An antibody at this site must hold a helical surface rich in carboxylates and amides, with little hydrophobic area, by pairing polar groups that water already satisfies. The target is a 4-oxalocrotonate tautomerase-like domain-containing protein from Enterococcus, and the binder is an Fv with a heavy chain (HC) and a light chain (LC), each numbered sequentially. All structures and outcomes here are computed predictions, and none has been measured.

Target sequence: MPHVSVKLYPGRSKEVKQAFAEKLQDFVVQELGCEPNVVSVSFKEIDAEKWKDVIVDEIAGEETYIDADF

Starting design: VH: QVQLVQSGGEVKKPGASVKVSCKASGYTFTSFYISWVRQAPGQGLEWMGWINANSGTTNYEQKFQGRVTMTTDTSTGTAYMELRSLTSDDTAVYYCARNHRDEETGMYSFALAVWGQGTTVTVSS VL: DIQLTQSPDSLAVSLGERATINCKSSQSLLLSANGKNQLAWYQQKPGQPPKLLIYWASTRASGVPDRFSGSGSGTDFTLTISSLQAEDVAVYYCQQYRSLPYTFGGGTKVDIK

Predicted complex (target, then binder):
């Protein structure tokens, strides 16, 4: 039952986000072998000035596998 | 019983289009992908692309991009493949095939477990 | 794109003897998430669709006789028919599904010697 929660800056259309979500579902099926219908994808748009604070809070207590540069 | 039944053979002229149907039965159609594979006379197998029957999202092999459209009708459990701007190089048997679910573990893979009977498309002037 | 090279192109084997078919991939087919190689083997008889024999490089599909086995890992894979039967005369294809676009090997024709 994987869920993919994507955080990004505002500005992309619903159509762009929908297409990206569908590709993420296919990628999760390809790499994890789960059923396609149990994969969910959501988006949370975060203003740039709040980015660092929101992301630090959200991933607190999580294991990060890939760190971003500033 | 899991089964894919394809539409009948077609003869087409260069420049025409063909649309092949693939009727699925015996399983939950929206839980799987349908790939399309073709085989020219005396030649090997060529993967054309797939469609995710859950979302309708497609992935096409680059040589077919712009000429192929894969769709589904979930109400009838049917997949379709349309190939446009046909040439004699498109003469082949066209197969639909469903991806795989391992019975013991329930895990999915993109091995092609169930195949349709094939649809012969002949392109001649 | 991942290329698959099958060898030999054809072979003739006496009834009851072993047939060995090789498939070499230009890139590793191992999926680290499940530890399984994303390689399948298919049998195709004249006038018929391909039939899945082996998936994950070494797992026999349901209903496939025990004489068919798959082995190998990473880039080098083998299909073995331990005791060739008359009904095993066919063309055999490997296929990778590790990365899009998915690709097939060129096929190996197996005949009775």
């Amino acid at each position: 039952m994987p869920h993919v929660s994507v955080k990004l800056y505002p500005g992309r259309s619903k159509e762009v986000k929908q297409a990206f979500a569908e590709k993420l579902q296919d990628f999760v099926v390809q790499e994890l072998g789960c059923e396609p219908n149990v994969v969910s994808v959501s988006f949370k748009e975060i203003d740039a000035e709040k980015w660092k604070d929101v992301i630090v809070d959200e991933i607190a207590g999580e294991e990060t596998y890939i760190d971003a540069d500033f | 019983q899991v089964q894919l039944v394809q539409s009948g053979g077609e003869v087409k002229k260069p420049g025409a289009s063909v649309k092949v149907s693939c009727k699925a039965s015996g399983y939950t159609f929206t839980s799987f992908y349908i790939s399309w594979v073709r085989q020219a006379p005396g030649q090997g197998l060529e993967w054309m692309g797939w469609i995710n029957a859950n979302s309708g999202t497609t992935n096409y092999e680059q040589k077919f991009q712009g000429r192929v459209t894969m769709t589904t009708d979930t109400s009838t459990g049917t997949a379709y493949m349309e190939l446009r701007s046909l040439t004699s190089d498109d003469t082949a048997v066209y197969y639909c095939a469903r991806n795989h679910r391992d019975e013991e573990t329930g895990m999915y893979s993109f091995a092609l477990a169930v195949w349709g009977q094939g649809t012969t498309v002949t392109v001649s002037s | 794109d991942i290329q698959l090279t099958q060898s030999p192109d054809s072979l003739a084997v006496s009834l009851g003897e072993r047939a060995t078919i090789n498939c070499k991939s230009s890139q590793s087919l191992l999926l680290s998430a499940n530890g399984k190689n994303q390689l399948a083997w298919y049998q195709q008889k004249p006038g018929q669709p391909p039939k899945l024999l082996i998936y994950w490089a070494s797992t026999r599909a349901s209903g496939v006789p025990d004489r068919f086995s798959g082995s190998g890992s990473g880039t080098d894979f083998t299909l073995t028919i331990s005791s060739l039967q008359a009904e095993d005369v066919a063309v055999y294809y490997c296929q990778q599904y590790r990365s899009l676009p998915y690709t097939f090997g060129g096929g190996t024709k197996v005949d009775i010697k």

The site spans target E22 to N37, with a short loop at G33 to E35. The starting design is the first running best.

## Round 1

The mutations are HC T57S and HC G106E. In CDR-H2, T57 hydrogen-bonds to target E22, while G106 in CDR-H3 has no lasting contact. Computed binding goes up, and both are carried forward. S57 hydrogen-bonds to target D26 instead, and HC N54 gains contact with target P36. E106 finds no steady partner, so the serine is the likelier cause.

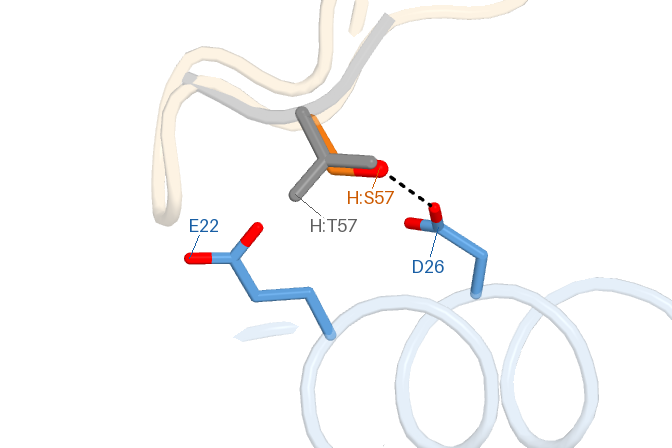
HC T57S near target E22 and D26, with the old side chain gray, the new one orange and target residues blue. Only one of the repeated predictions is pictured each time, with dashes for its possible hydrogen bonds; the text follows the consensus of the predictions, so the two can differ.

## Round 2

HC F32H (CDR-H1) and LC L100E (CDR-L3) replace residues with no steady target contact. Predicted binding is stronger, and both join the running best. E100 hydrogen-bonds to target Q30, and H32 grazes target P36. The new bond may help, although HC S31 and N54 lose hydrogen bonds to target E35 and N37, and neither mutation is tested alone.

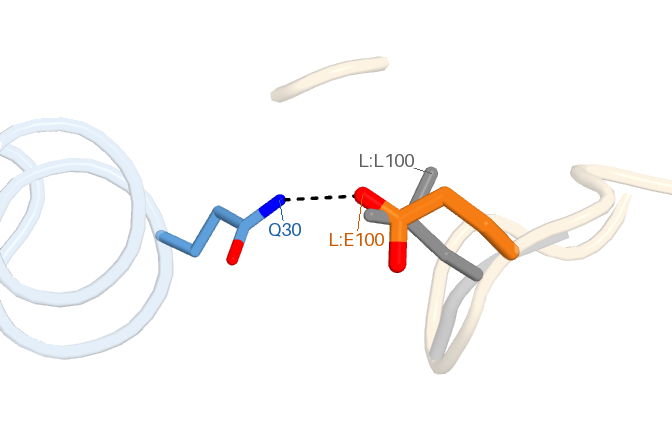
LC L100E with target Q30.

## Round 3

HC S31G alters a residue skimming target E35, P36 and N37, and LC L31Q a CDR-L1 leucine resting against target E31. The variant is a much poorer predicted binder and is dropped. Q31 adds a hydrogen bond to target E31, and G31 remains peripheral. These contacts do not explain the loss.

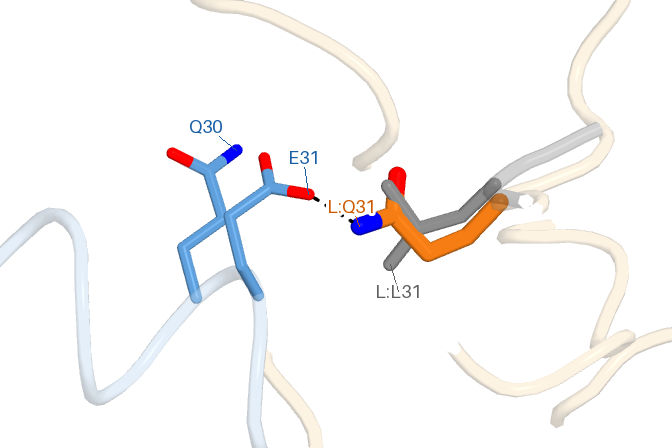
LC L31Q with target Q30 and E31.

## Round 4

HC R101Y replaces a CDR-H3 arginine salt-bridged to target E35. Computed binding goes down, so R101 stays. Y101 makes no lasting contact. HC S31 gains a hydrogen bond to target E35, but this apparently cannot replace the charge pair.

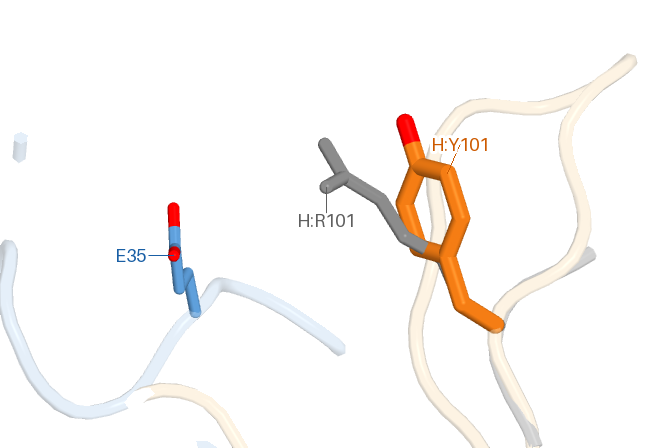
HC R101Y with target E35.

## Round 5

HC T30N and LC A33Y change CDR1 residues that only brush target N37 and E31, respectively. Predicted binding is much weaker, and neither is kept. N30 stays marginal, Y33 lies against target L32, and LC R98 gains a salt bridge to target E31. The added contacts leave the decline unexplained.

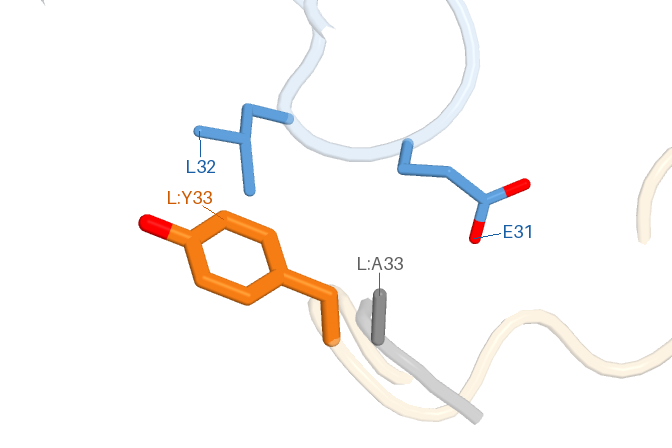
LC A33Y with target E31 and L32.

## Round 6

HC N54Y and HC S57K both fall in CDR-H2. N54 hydrogen-bonds to target Q25 and touches P36 and N37, while S57 bonds to target D26. The pair is predicted to weaken binding greatly and is discarded. The antibody cannot be placed reliably, perhaps because larger side chains disrupt these short polar links.

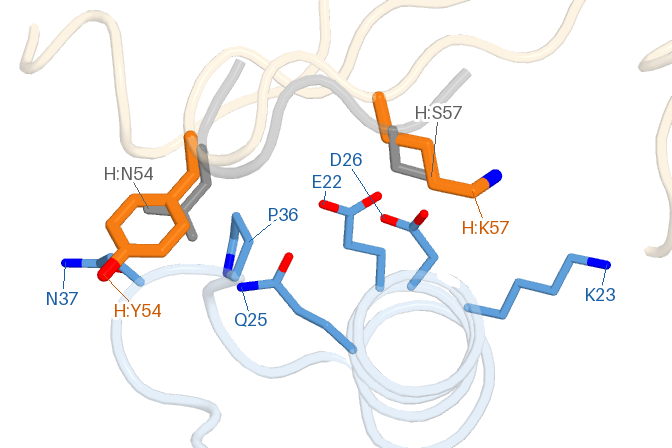
HC N54Y and S57K with target E22, K23, Q25, D26, P36 and N37.

## Round 7

The mutations are HC Y33L and HC F110Y. Y33 in CDR-H1 hydrogen-bonds to target D26 and covers V29, and F110 in CDR-H3 meets target V29 and Q30. Computed binding falls sharply, so both originals remain. No dependable binding mode emerges. Leucine cannot make the D26 bond, though the hydroxyl added at 110 could also be responsible.

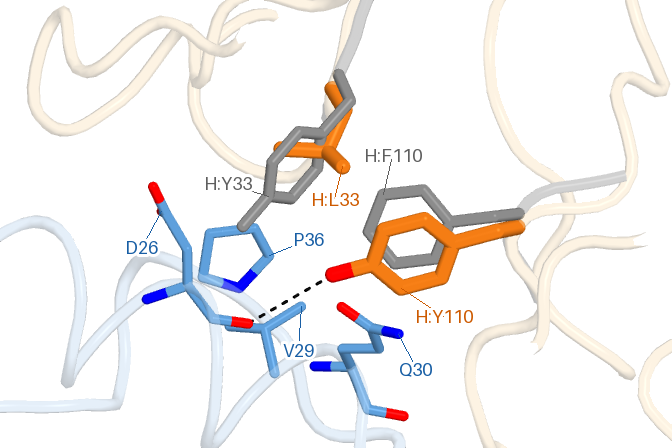
HC F110Y and Y33L with target D26, V29, Q30 and P36.

## Round 8

HC S57R replaces the serine bonded to target D26. HC Y108N replaces a CDR-H3 tyrosine that lies along target G33, E35 and P36 and shares a backbone hydrogen bond with G33. Predicted binding is weaker, and the running best stands. R57 forms a salt bridge with target D26 but approaches the like-charged K23. N108 retains only its G33 contacts, and LC Y102 loses its bond to target Q30. Either repulsion or reduced nonpolar contact could account for the result.

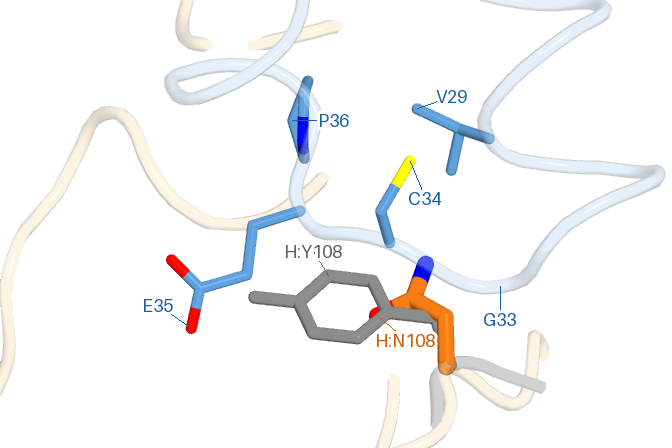
HC Y108N with target V29 and G33 to P36.

## Round 9

HC Y108I changes the same tyrosine beside target G33, E35 and P36. The variant is a better predicted binder and becomes the running best. I108 preserves the backbone bond and trades target E35 and P36 for V29, while HC S31 and M107 gain contact with target E35 and G33, respectively. A branched aliphatic side chain probably suits the valine, which asparagine did not engage.

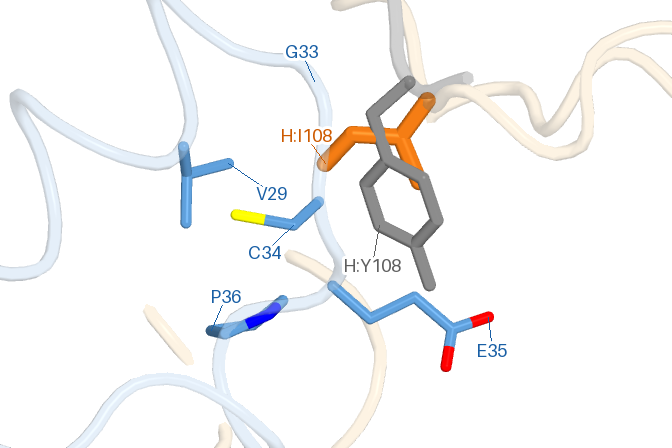
HC Y108I with target V29 and G33 to P36.

## Round 10

HC H32W alters the histidine grazing target P36, and HC R101K the arginine paired with target E35. Computed binding is essentially unchanged, and neither is adopted. W32 remains peripheral and K101 keeps the salt bridge, suggesting that charge matters more than the particular cation.

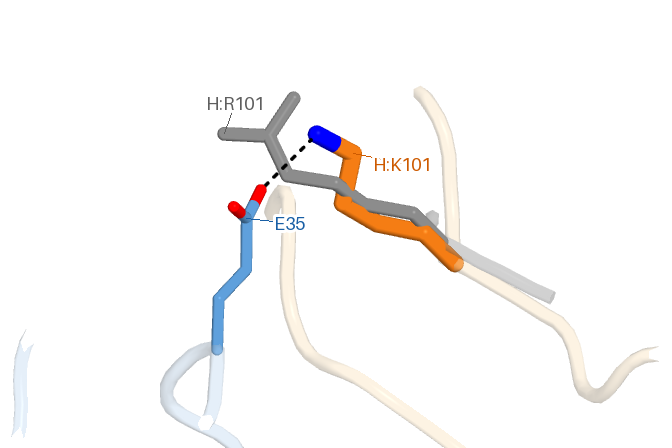
HC R101K with target E35.

## Round 11

HC S57T returns the serine bonded to target D26 to the starting threonine. This is predicted to weaken binding, so serine stays. T57 bonds to target E22 again. This isolated reversal supports a role for serine in round 1, plausibly because lacking the methyl lets its hydroxyl turn toward D26.

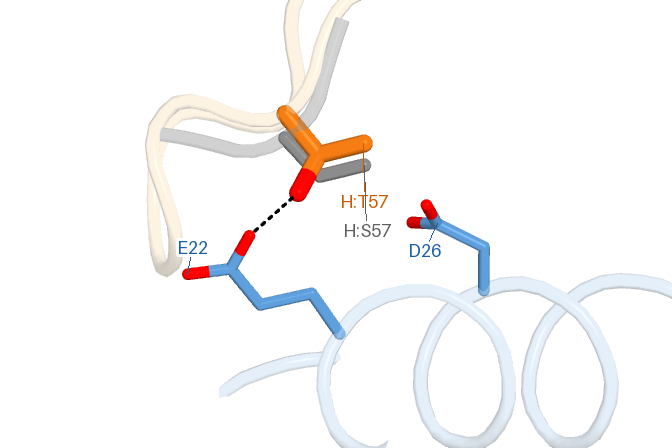
HC S57T with target E22 and D26.

## Round 12

HC Y33K replaces the tyrosine contacting target D26, V29 and P36, and LC L31Y a leucine now only skirting target Q30 and E31. Computed binding goes down steeply, and both are set aside. The modelled placement is uncertain. Lysine could complement D26 but lacks the ring's nonpolar face, and the bulkier LC residue may also interfere.

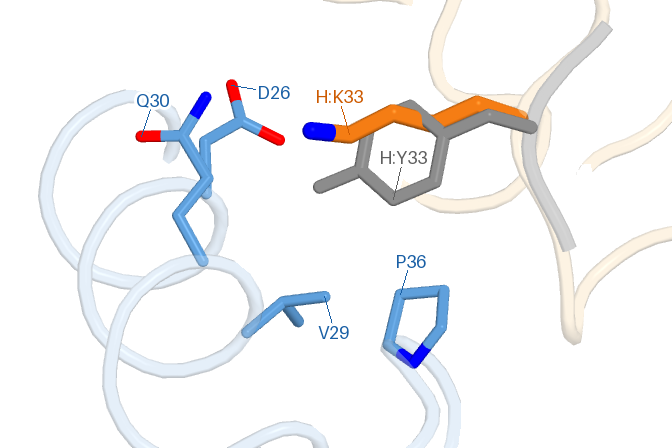
HC Y33K laid onto the earlier design's pose, with target D26, V29, Q30 and P36.

## Round 13

HC Y33R changes that tyrosine over target D26, V29 and P36, and HC N54S the asparagine bonded to target Q25. The result is a far poorer predicted binder and is not retained. No trustworthy arrangement is found. Losing the ring, the amide or both may be the cause.

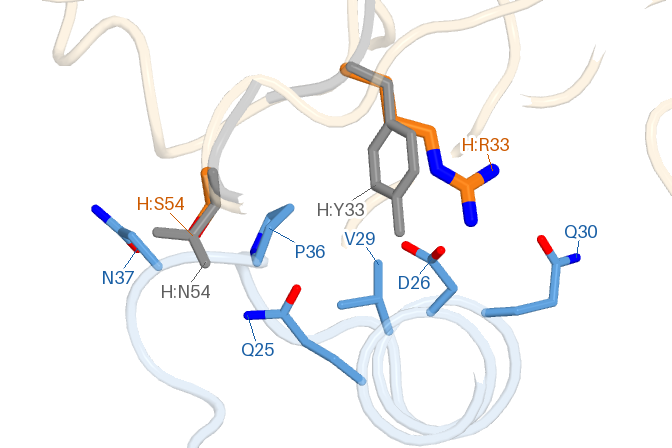
HC N54S and Y33R with target Q25, D26, V29, Q30, P36 and N37.

## Round 14

HC T30F alters a residue at the fringe of target P36 and N37, and HC R101T the partner of target E35. Predicted binding is far weaker, leaving the running best unchanged. The complex is too uncertain to assign contacts. Threonine cannot form the salt bridge, and phenylalanine may add crowding.

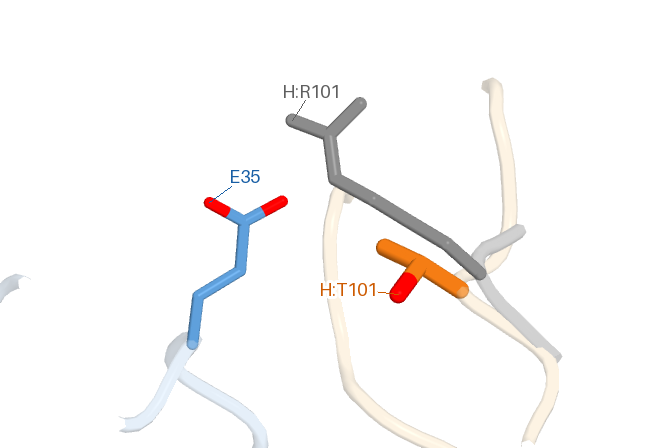
HC R101T laid onto the earlier design's pose, with target E35.

## Round 15

The mutations are HC H32M and HC N52H. H32 lightly touches target P36, while N52 in CDR-H2 hydrogen-bonds to target Q25 and D26. Computed binding drops heavily, and both are rejected. No reliable docking geometry results. Position 52 is the likelier cause, since histidine may not reproduce both of the amide's bonds.

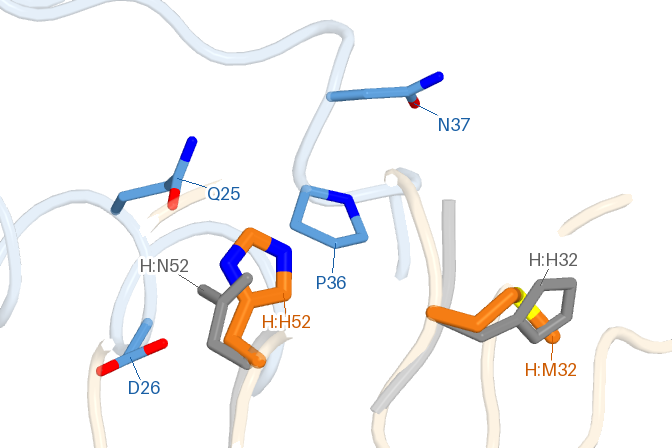
HC N52H and H32M laid onto the earlier design's pose, with target Q25, D26, P36 and N37.

## Round 16

HC Y33H alone replaces the tyrosine that bonds to target D26 and lies against D26, V29 and P36. Predicted binding is weaker, and tyrosine is retained. H33 keeps the hydrogen bond and the V29 contact but covers neither D26 nor P36, and HC I108 loses target V29. The larger ring thus appears to matter beyond its hydrogen bond.

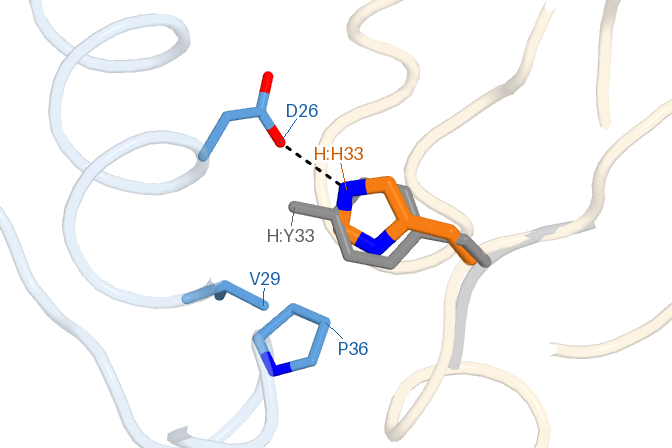
HC Y33H with target D26, V29 and P36.

## What the predictions favor

The best design, from round 9, carries HC F32H, T57S, G106E and Y108I with LC L100E. Its predicted binding is much stronger than that of the start, and its modelled interface is moderately confident.

Final design: VH: QVQLVQSGGEVKKPGASVKVSCKASGYTFTSHYISWVRQAPGQGLEWMGWINANSGSTNYEQKFQGRVTMTTDTSTGTAYMELRSLTSDDTAVYYCARNHRDEETEMISFALAVWGQGTTVTVSS VL: DIQLTQSPDSLAVSLGERATINCKSSQSLLLSANGKNQLAWYQQKPGQPPKLLIYWASTRASGVPDRFSGSGSGTDFTLTISSLQAEDVAVYYCQQYRSEPYTFGGGTKVDIK

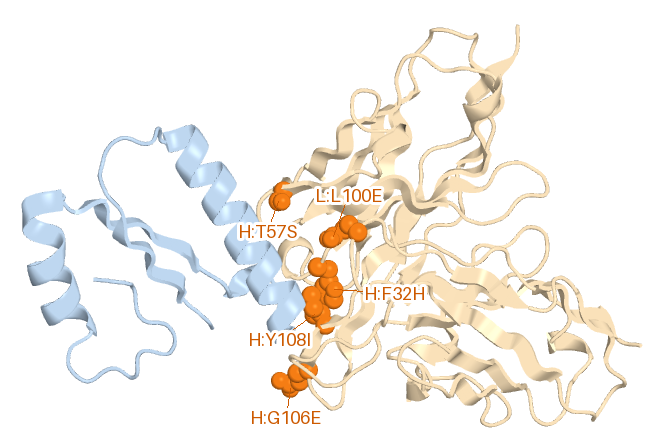
The final complex, with the target pale blue, the binder pale orange and side chains that differ from the start as orange spheres.

The predictions favor compact hydrogen-bonding groups around target Q25 and D26, supplied by HC N52, N54 and S57, together with tyrosine at HC 33 spanning target D26, V29 and P36. Target V29 is best served by nonpolar neighbors, HC I108 and F110, with the backbone of I108 bonded to target G33. Target E35 calls for arginine or lysine at HC 101, and target Q30 has polar partners in LC E100 and Y102.

The predictions argue against replacing HC Y33, removing the charge at HC 101 or restoring threonine at HC 57. Larger CDR-H2 side chains also fare poorly, though only in paired mutations. Extra contacts at the rim, or a new salt bridge beside a like charge, do not ensure stronger predicted binding.